Researcher: A lysine on a short helix stands out at this site, flanked by methionine and isoleucine. The target is a DUF2849 domain-containing protein from Saccharibacter, possibly just one domain of it.

Target: MKRLSHLSPDECVLLTAARLLDGRIVWRGQDGRWFDRVAQATCLTAEESAAALEEATAQAARQGVMGVYPVVARKGAPPQPVSMKEHIRAFGPTVHPEFSYAPQPEASS

Starting 68-residue minibinder: SSIEELAKAFYRAMNRMLDEYEELFKEAAEKGDDEEYYRIREKAYEKFYREQRRFRREIRRLLRREAQ

Modelled complex:
């Protein structure tokens, strides 16, 4: 990943994966836990990211996630992944921020 | 397990789909075609959302059948 070695000062690394049993895209945050919202992701420096990726990958099966990989993001609340692919994975069904934070209502009938 | 294999296949397929859209985003951005860029972005969001919801319904259905 060439970009990880040349982060701008306003950029960081997030770790992302997919939760096996519910299909949600997840982001590694506090205490090495996985969260549904990118706002809870730990922003890592490029130097921190290699060890964090190795640890997350080693724990993935036990934590019920797969496909752990690093993503470059712009720092913020929430962090903003720089690629469109990862922005879609982070914010879900719409380009509107208000819809990106709202889970889809369950149809009970 | 069969549910685990289905989930892995789904995630690989969805990531491939998003990678294809990423190439289209890059092409539109390179040409400076903003209207096309945002149109492709909207389509990618819609397709990702629909497929992820469909997959979650399928997984829930299979989990209930295995619990029977």
């Amino acid at each position: 990943m060439k970009r990880l070695s040349h982060l701008s000062p306003d950029e960081c690394v997030l770790l992302t994966a997919a939760r096996l049993l519910d299909g949600r895209i997840v982001w590694r945050g506090q205490d090495g836990r996985w969260f549904d919202r990118v706002a809870q992701a730990t922003c890592l420096t490029a130097e921190e990211s290699a060890a964090a990726l190795e640890e997350a990958t080693a724990q993935a099966a036990r934590q019920g996630v797969m496909g752990v990989y690093p993503v470059v993001a712009r720092k913020g609340a929430p962090p903003q992944p720089v690629s469109m692919k990862e922005h879609i994975r982070a914010f879900g069904p719409t380009v509107h921020p208000e819809f990106s934070y709202a889970p889809q209502p369950e149809a009970s009938s | 397990s069969s549910i685990e294999e289905l989930a892995k296949a789904f995630y690989r397929a969805m990531n491939r789909m998003l990678d294809e859209y990423e190439e289209l985003f890059k092409e539109a951005a390179e040409k400076g075609d903003d209207e096309e860029y945002y149109r492709i972005r909207e389509k990618a969001y819609e397709k990702f959302y629909r497929e992820q919801r469909r997959f979650r319904r399928e997984i829930r259905r299979l989990l209930r059948r295995e619990a029977q």

Modeller: All structures and binding effects here come from computed models of the interface, not from measurement.

Researcher: In the binder's first helix, Ala7 lies against target Leu20 and Met66. What does Ala7Met do?

Modeller: Predicted affinity falls, so the starting design remains the template. No reliable binding arrangement emerges; perhaps the long side chain is awkward to accommodate there.

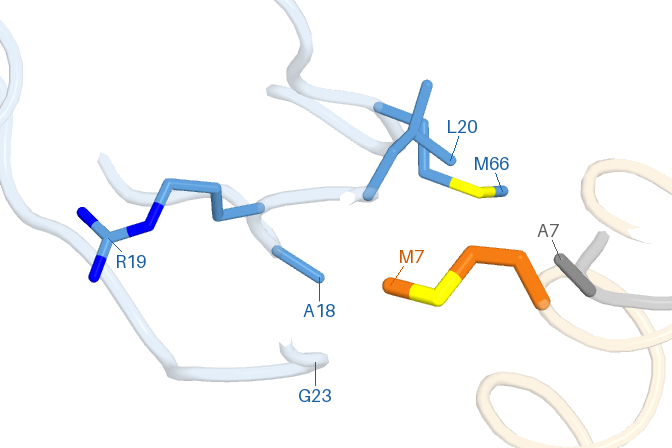
Ala7Met near target Leu20 and Met66, with the old side chain gray, the new one orange and target residues blue. Each close-up shows one of several predicted models, with close polar atoms joined by dashes; the text follows the consensus of the predictions, so the two can differ.

Researcher: And Ala7Ile/Tyr49Val? Tyr49, in the binder's second helix, touches target Pro93 and Gln104.

Modeller: Predicted affinity holds about level, and the template stays. The binder shifts, with Ile7 meeting target Leu20 and Val49 reaching target His96. Position 7 can evidently take more bulk, at least in this pairing.

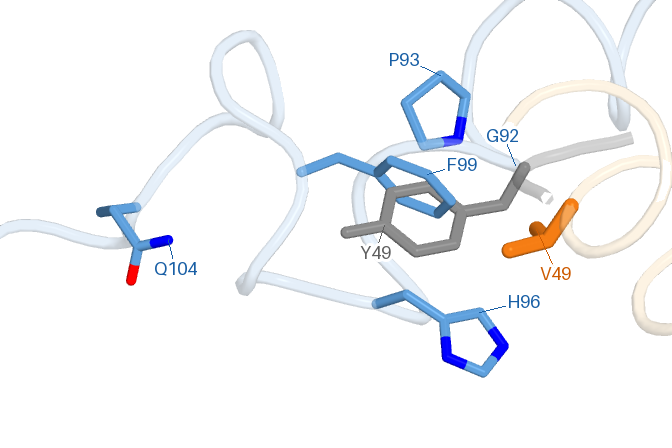
Tyr49Val near target Pro93, His96 and Gln104.

Researcher: What about Ala7Pro, at that same contact with target Leu20 and Met66?

Modeller: It is expected to reduce affinity and is dropped. Docking becomes uncertain, plausibly because proline lacks the backbone NH that a helix uses for hydrogen bonding.

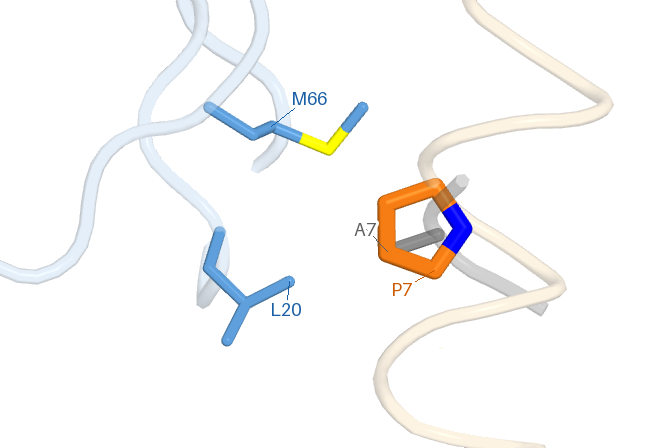
Ala7Pro beside target Leu20 and Met66.

Researcher: Binder Tyr11 rests against target Ala18 and Met66 and hydrogen-bonds to the backbone of target Arg19. How does Tyr11Val fare?

Modeller: Predicted affinity decreases, so tyrosine stays. The model cannot place this design reliably. Valine has neither the ring's reach nor its hydroxyl, and either loss could matter.

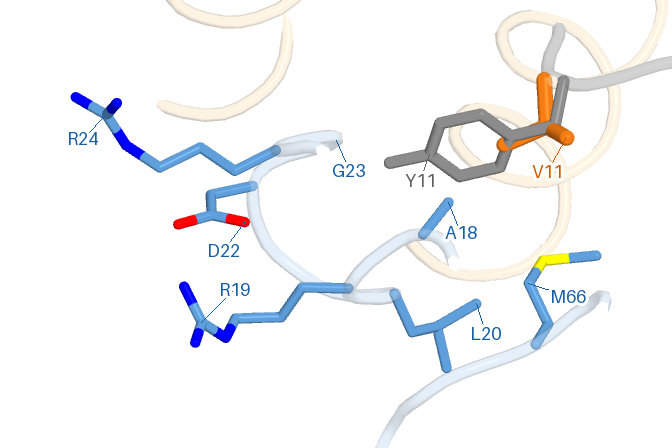
Tyr11Val near target Ala18, Arg19 and Met66.

Researcher: Asp19Pro/Tyr49His changes the binder's salt bridge to target Lys85 and its contact with target Pro93 and Gln104. What happens?

Modeller: The pair is predicted to diminish binding sharply and is discarded. No dependable complex appears. Proline removes the charge and may kink the helix, but histidine's share cannot be separated.

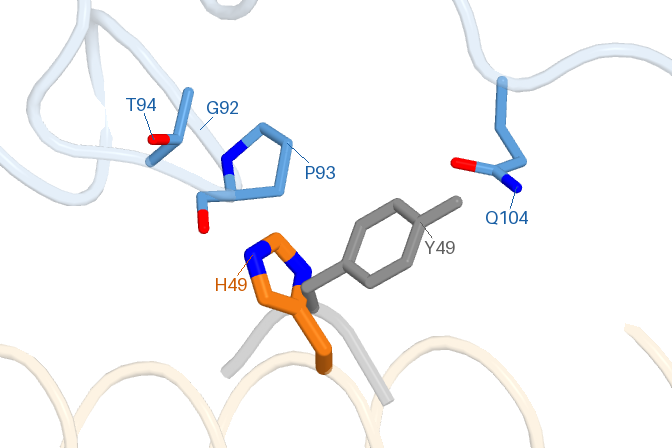
Tyr49His overlaid on the earlier pose, near target Pro93 and Gln104.

Researcher: Asn15, in the first helix, touches target Lys85. What about Asn15Gln?

Modeller: Predicted affinity rises greatly, making this the template. Gln15 hydrogen-bonds to target Tyr69 and Arg89, while binder Asp19 now also nestles against target Lys85. The extra methylene probably brings the amide within reach of those new partners.

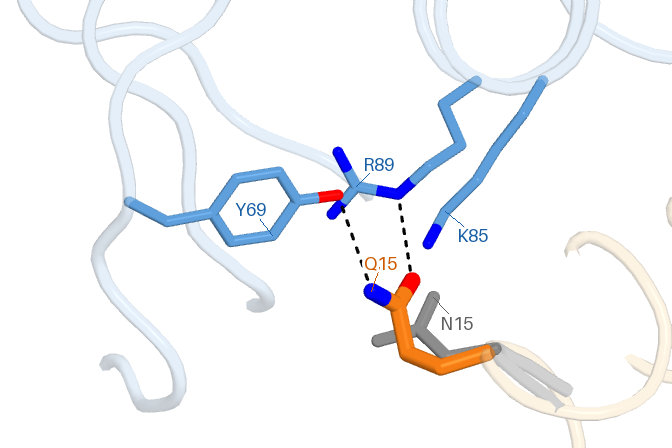
Asn15Gln among target Tyr69, Lys85 and Arg89.

Researcher: Binder Glu22 hydrogen-bonds to the backbone of target Met84 and Lys85, and leans on that lysine. And Glu22Asp?

Modeller: This swap is expected to reduce affinity, so Glu22 remains. Asp22 keeps only the bond to target Lys85, and binder Asp19 loses its close packing there. The shorter arm seems unable to serve both backbone groups at the start of the target helix.

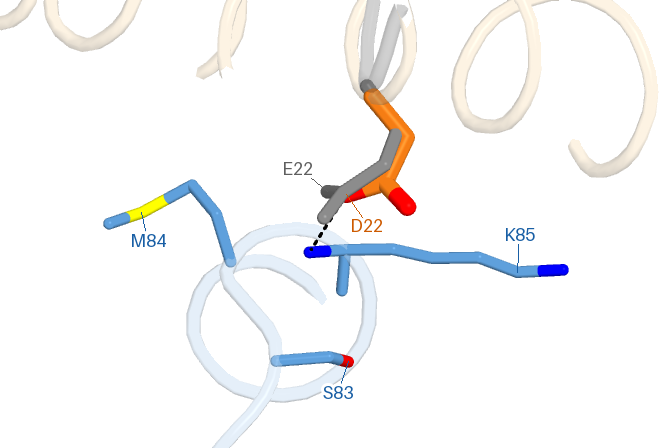
Glu22Asp beside target Ser83, Met84 and Lys85.

Researcher: Next is Asp19Phe/Tyr45Phe. Asp19 pairs with target Lys85; Tyr45, in the second helix, hydrogen-bonds to target His87 and touches target Ile88, Gly92 and Pro97.

Modeller: Predicted affinity falls steeply, and neither swap is kept. The binder's placement is unresolved. A carboxylate and a hydroxyl disappear together, so neither can take the blame alone.

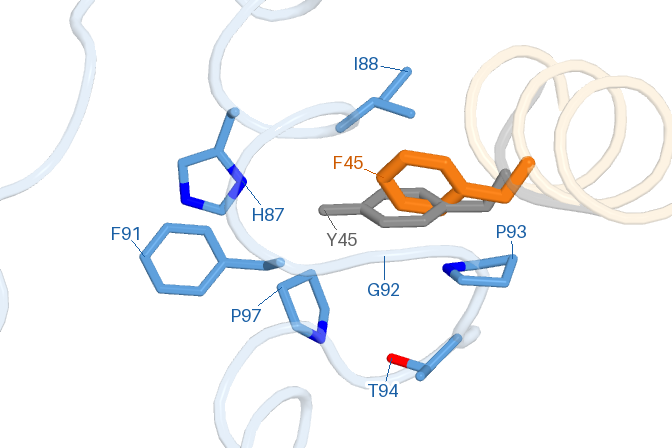
Tyr45Phe overlaid on the earlier pose, near target His87, Ile88, Gly92 and Pro97.

Researcher: What of Ala7Leu/Ile59Met? Ala7 now meets target Leu20, and Ile59, in the second helix, grazes target Leu21.

Modeller: Together they are predicted to diminish binding greatly, leaving the template unchanged. No trustworthy arrangement results. Both reshape side chains beside the same target loop and may fit it poorly.

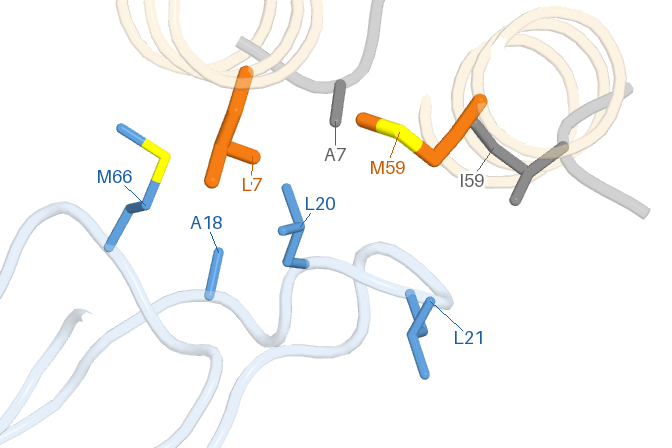
Ala7Leu/Ile59Met near target Leu20, Leu21 and Met66.

Researcher: And Ile59Phe alone, at that light contact with target Leu21?

Modeller: Predicted affinity decreases markedly, so Ile59 stays. The ring does settle against Leu21, but binder Glu4 and Ala7 leave target Leu20, and binder Gln15 trades its bond to target Arg89 for one to Lys85. Added bulk may lever the first helix away.

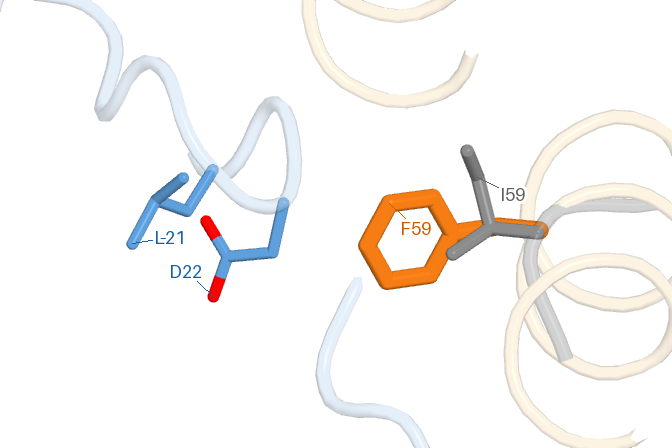
Ile59Phe near target Leu21 and Asp22, with the old binder overlaid on the new pose.

Researcher: Phe25Tyr/Ala29Val alters the first helix. Phe25 touches target Met84 and Ile88, while Ala29 has no persistent partner on the target. How does it do?

Modeller: The pair is predicted to boost binding and becomes the template. Tyr25 keeps only target Met84, and Val29 stays clear of the target. Binder Glu4 loses target Leu20, and binder Tyr37 loses Met84. These contacts explain no gain, and neither swap can be credited alone.

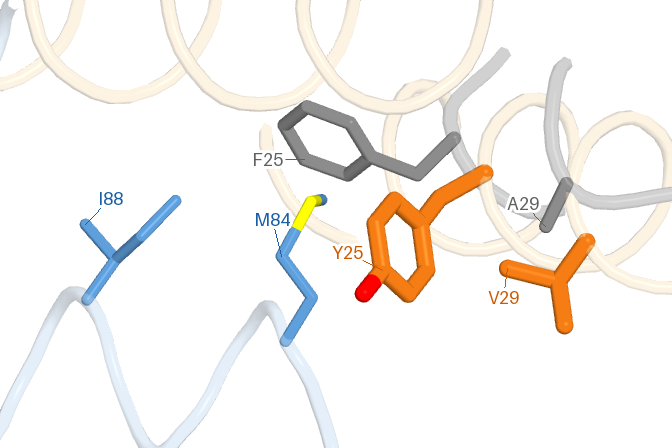
Phe25Tyr/Ala29Val near target Met84 and Ile88.

Researcher: Tyr37, in the second helix, now lacks any lasting target contact. What does Tyr37Phe do?

Modeller: Predicted affinity falls a long way, and the swap is rejected. Phe37 has no lasting contact either. Binder Gln15 switches from target Arg89 to Lys85, while binder Glu4 and Tyr45 gain target Leu20 and Pro93, respectively. The effect looks indirect, and its size is unexplained.

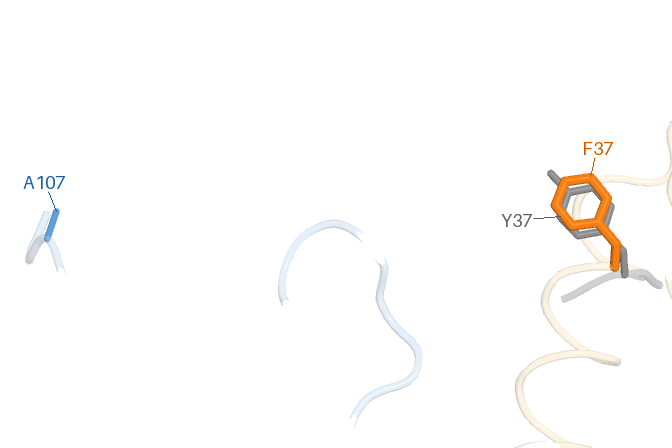
Tyr37Phe with target Ala107.

Researcher: Ala44, in the same helix, just brushes target Met84 and Ile88. What about Ala44Glu?

Modeller: It is expected to reduce affinity severely, so alanine stays. The model finds no convincing complex. A larger, charged group probably suits this hydrophobic patch poorly.

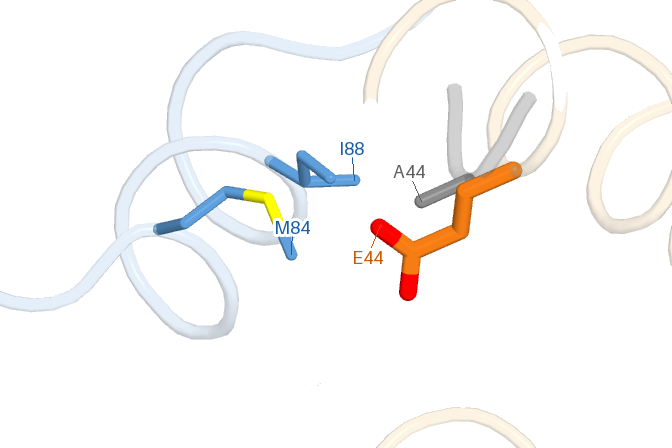
Ala44Glu overlaid on the earlier pose, beside target Met84 and Ile88.

Researcher: Binder Glu42 makes glancing contact with target Tyr101. And Glu42Asp?

Modeller: Predicted affinity is essentially unchanged, and the template keeps Glu42. Asp42 has no regular target partner, suggesting that the contact contributes little.

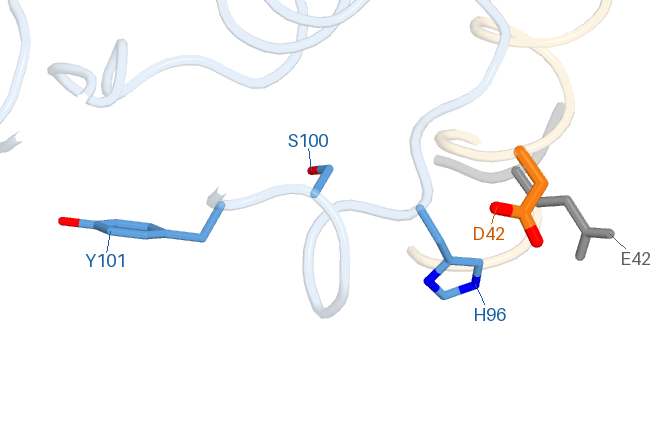
Glu42Asp near target His96, Ser100 and Tyr101.

Researcher: How about Asp19Glu, where the binder's aspartate nestles against target Lys85 and forms a salt bridge?

Modeller: Predicted affinity decreases sharply, so Asp19 is retained. The binding arrangement becomes uncertain even though the charge is preserved. Together with the proline and phenylalanine designs, this suggests the position needs aspartate's particular geometry.

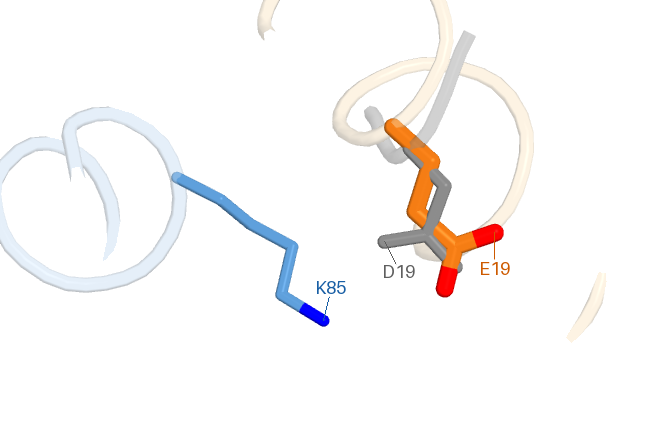
Asp19Glu beside target Lys85.

Researcher: What does Tyr37Ala do, given that this binder tyrosine has no consistent target contact?

Modeller: It is expected to enhance affinity and joins the template. Ala37 also stays off the target; binder Glu4 regains target Leu20, and binder Leu18 loses target Ile88. Phenylalanine restored that Glu4 contact too, so it cannot explain the gain. Removing the ring might let the binder's helices settle differently.

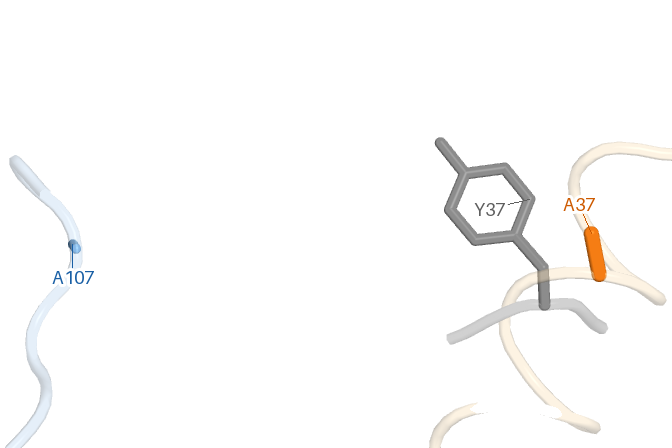
Tyr37Ala with target Ala107.

Researcher: Which design comes out best overall?

Modeller: The one carrying Asn15Gln/Phe25Tyr/Ala29Val/Tyr37Ala. Its predicted affinity is far above the starting design's, and its interface is modelled with confidence.

Final sequence: SSIEELAKAFYRAMQRMLDEYEELYKEAVEKGDDEEAYRIREKAYEKFYREQRRFRREIRRLLRREAQ

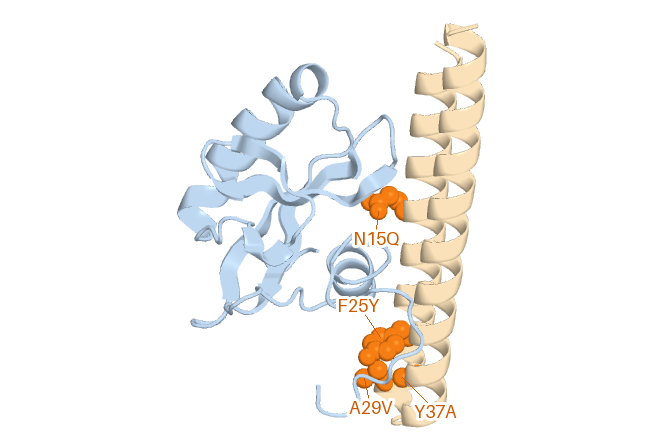
The whole final complex, with the target pale blue, the binder pale orange and side chains that differ from the start as orange spheres.

Researcher: So what does this target want from a binder?

Modeller: The predictions favor polar side chains of just the right length along the first helix: Gln15 reaching target Tyr69, Asp19 pairing with target Lys85, and Glu22 bonding to the backbone of target Met84 and Lys85. They also favor the large ring of binder Tyr11 against target Ala18, Met66 and Gly67.

Around these, binder Tyr25 covers target Met84, and binder Tyr45, Phe48 and Tyr49 spread over the patch around target Ile88 and Pro93, though none is swapped alone. Alanine is preferred at binder position 37, and the template's Ala7, Ala44 and Ile59 are best kept. The predictions argue against proline in the first helix, charge at binder position 44, phenylalanine at 37 or 59, and treating aspartate and glutamate as interchangeable at 19 or 22.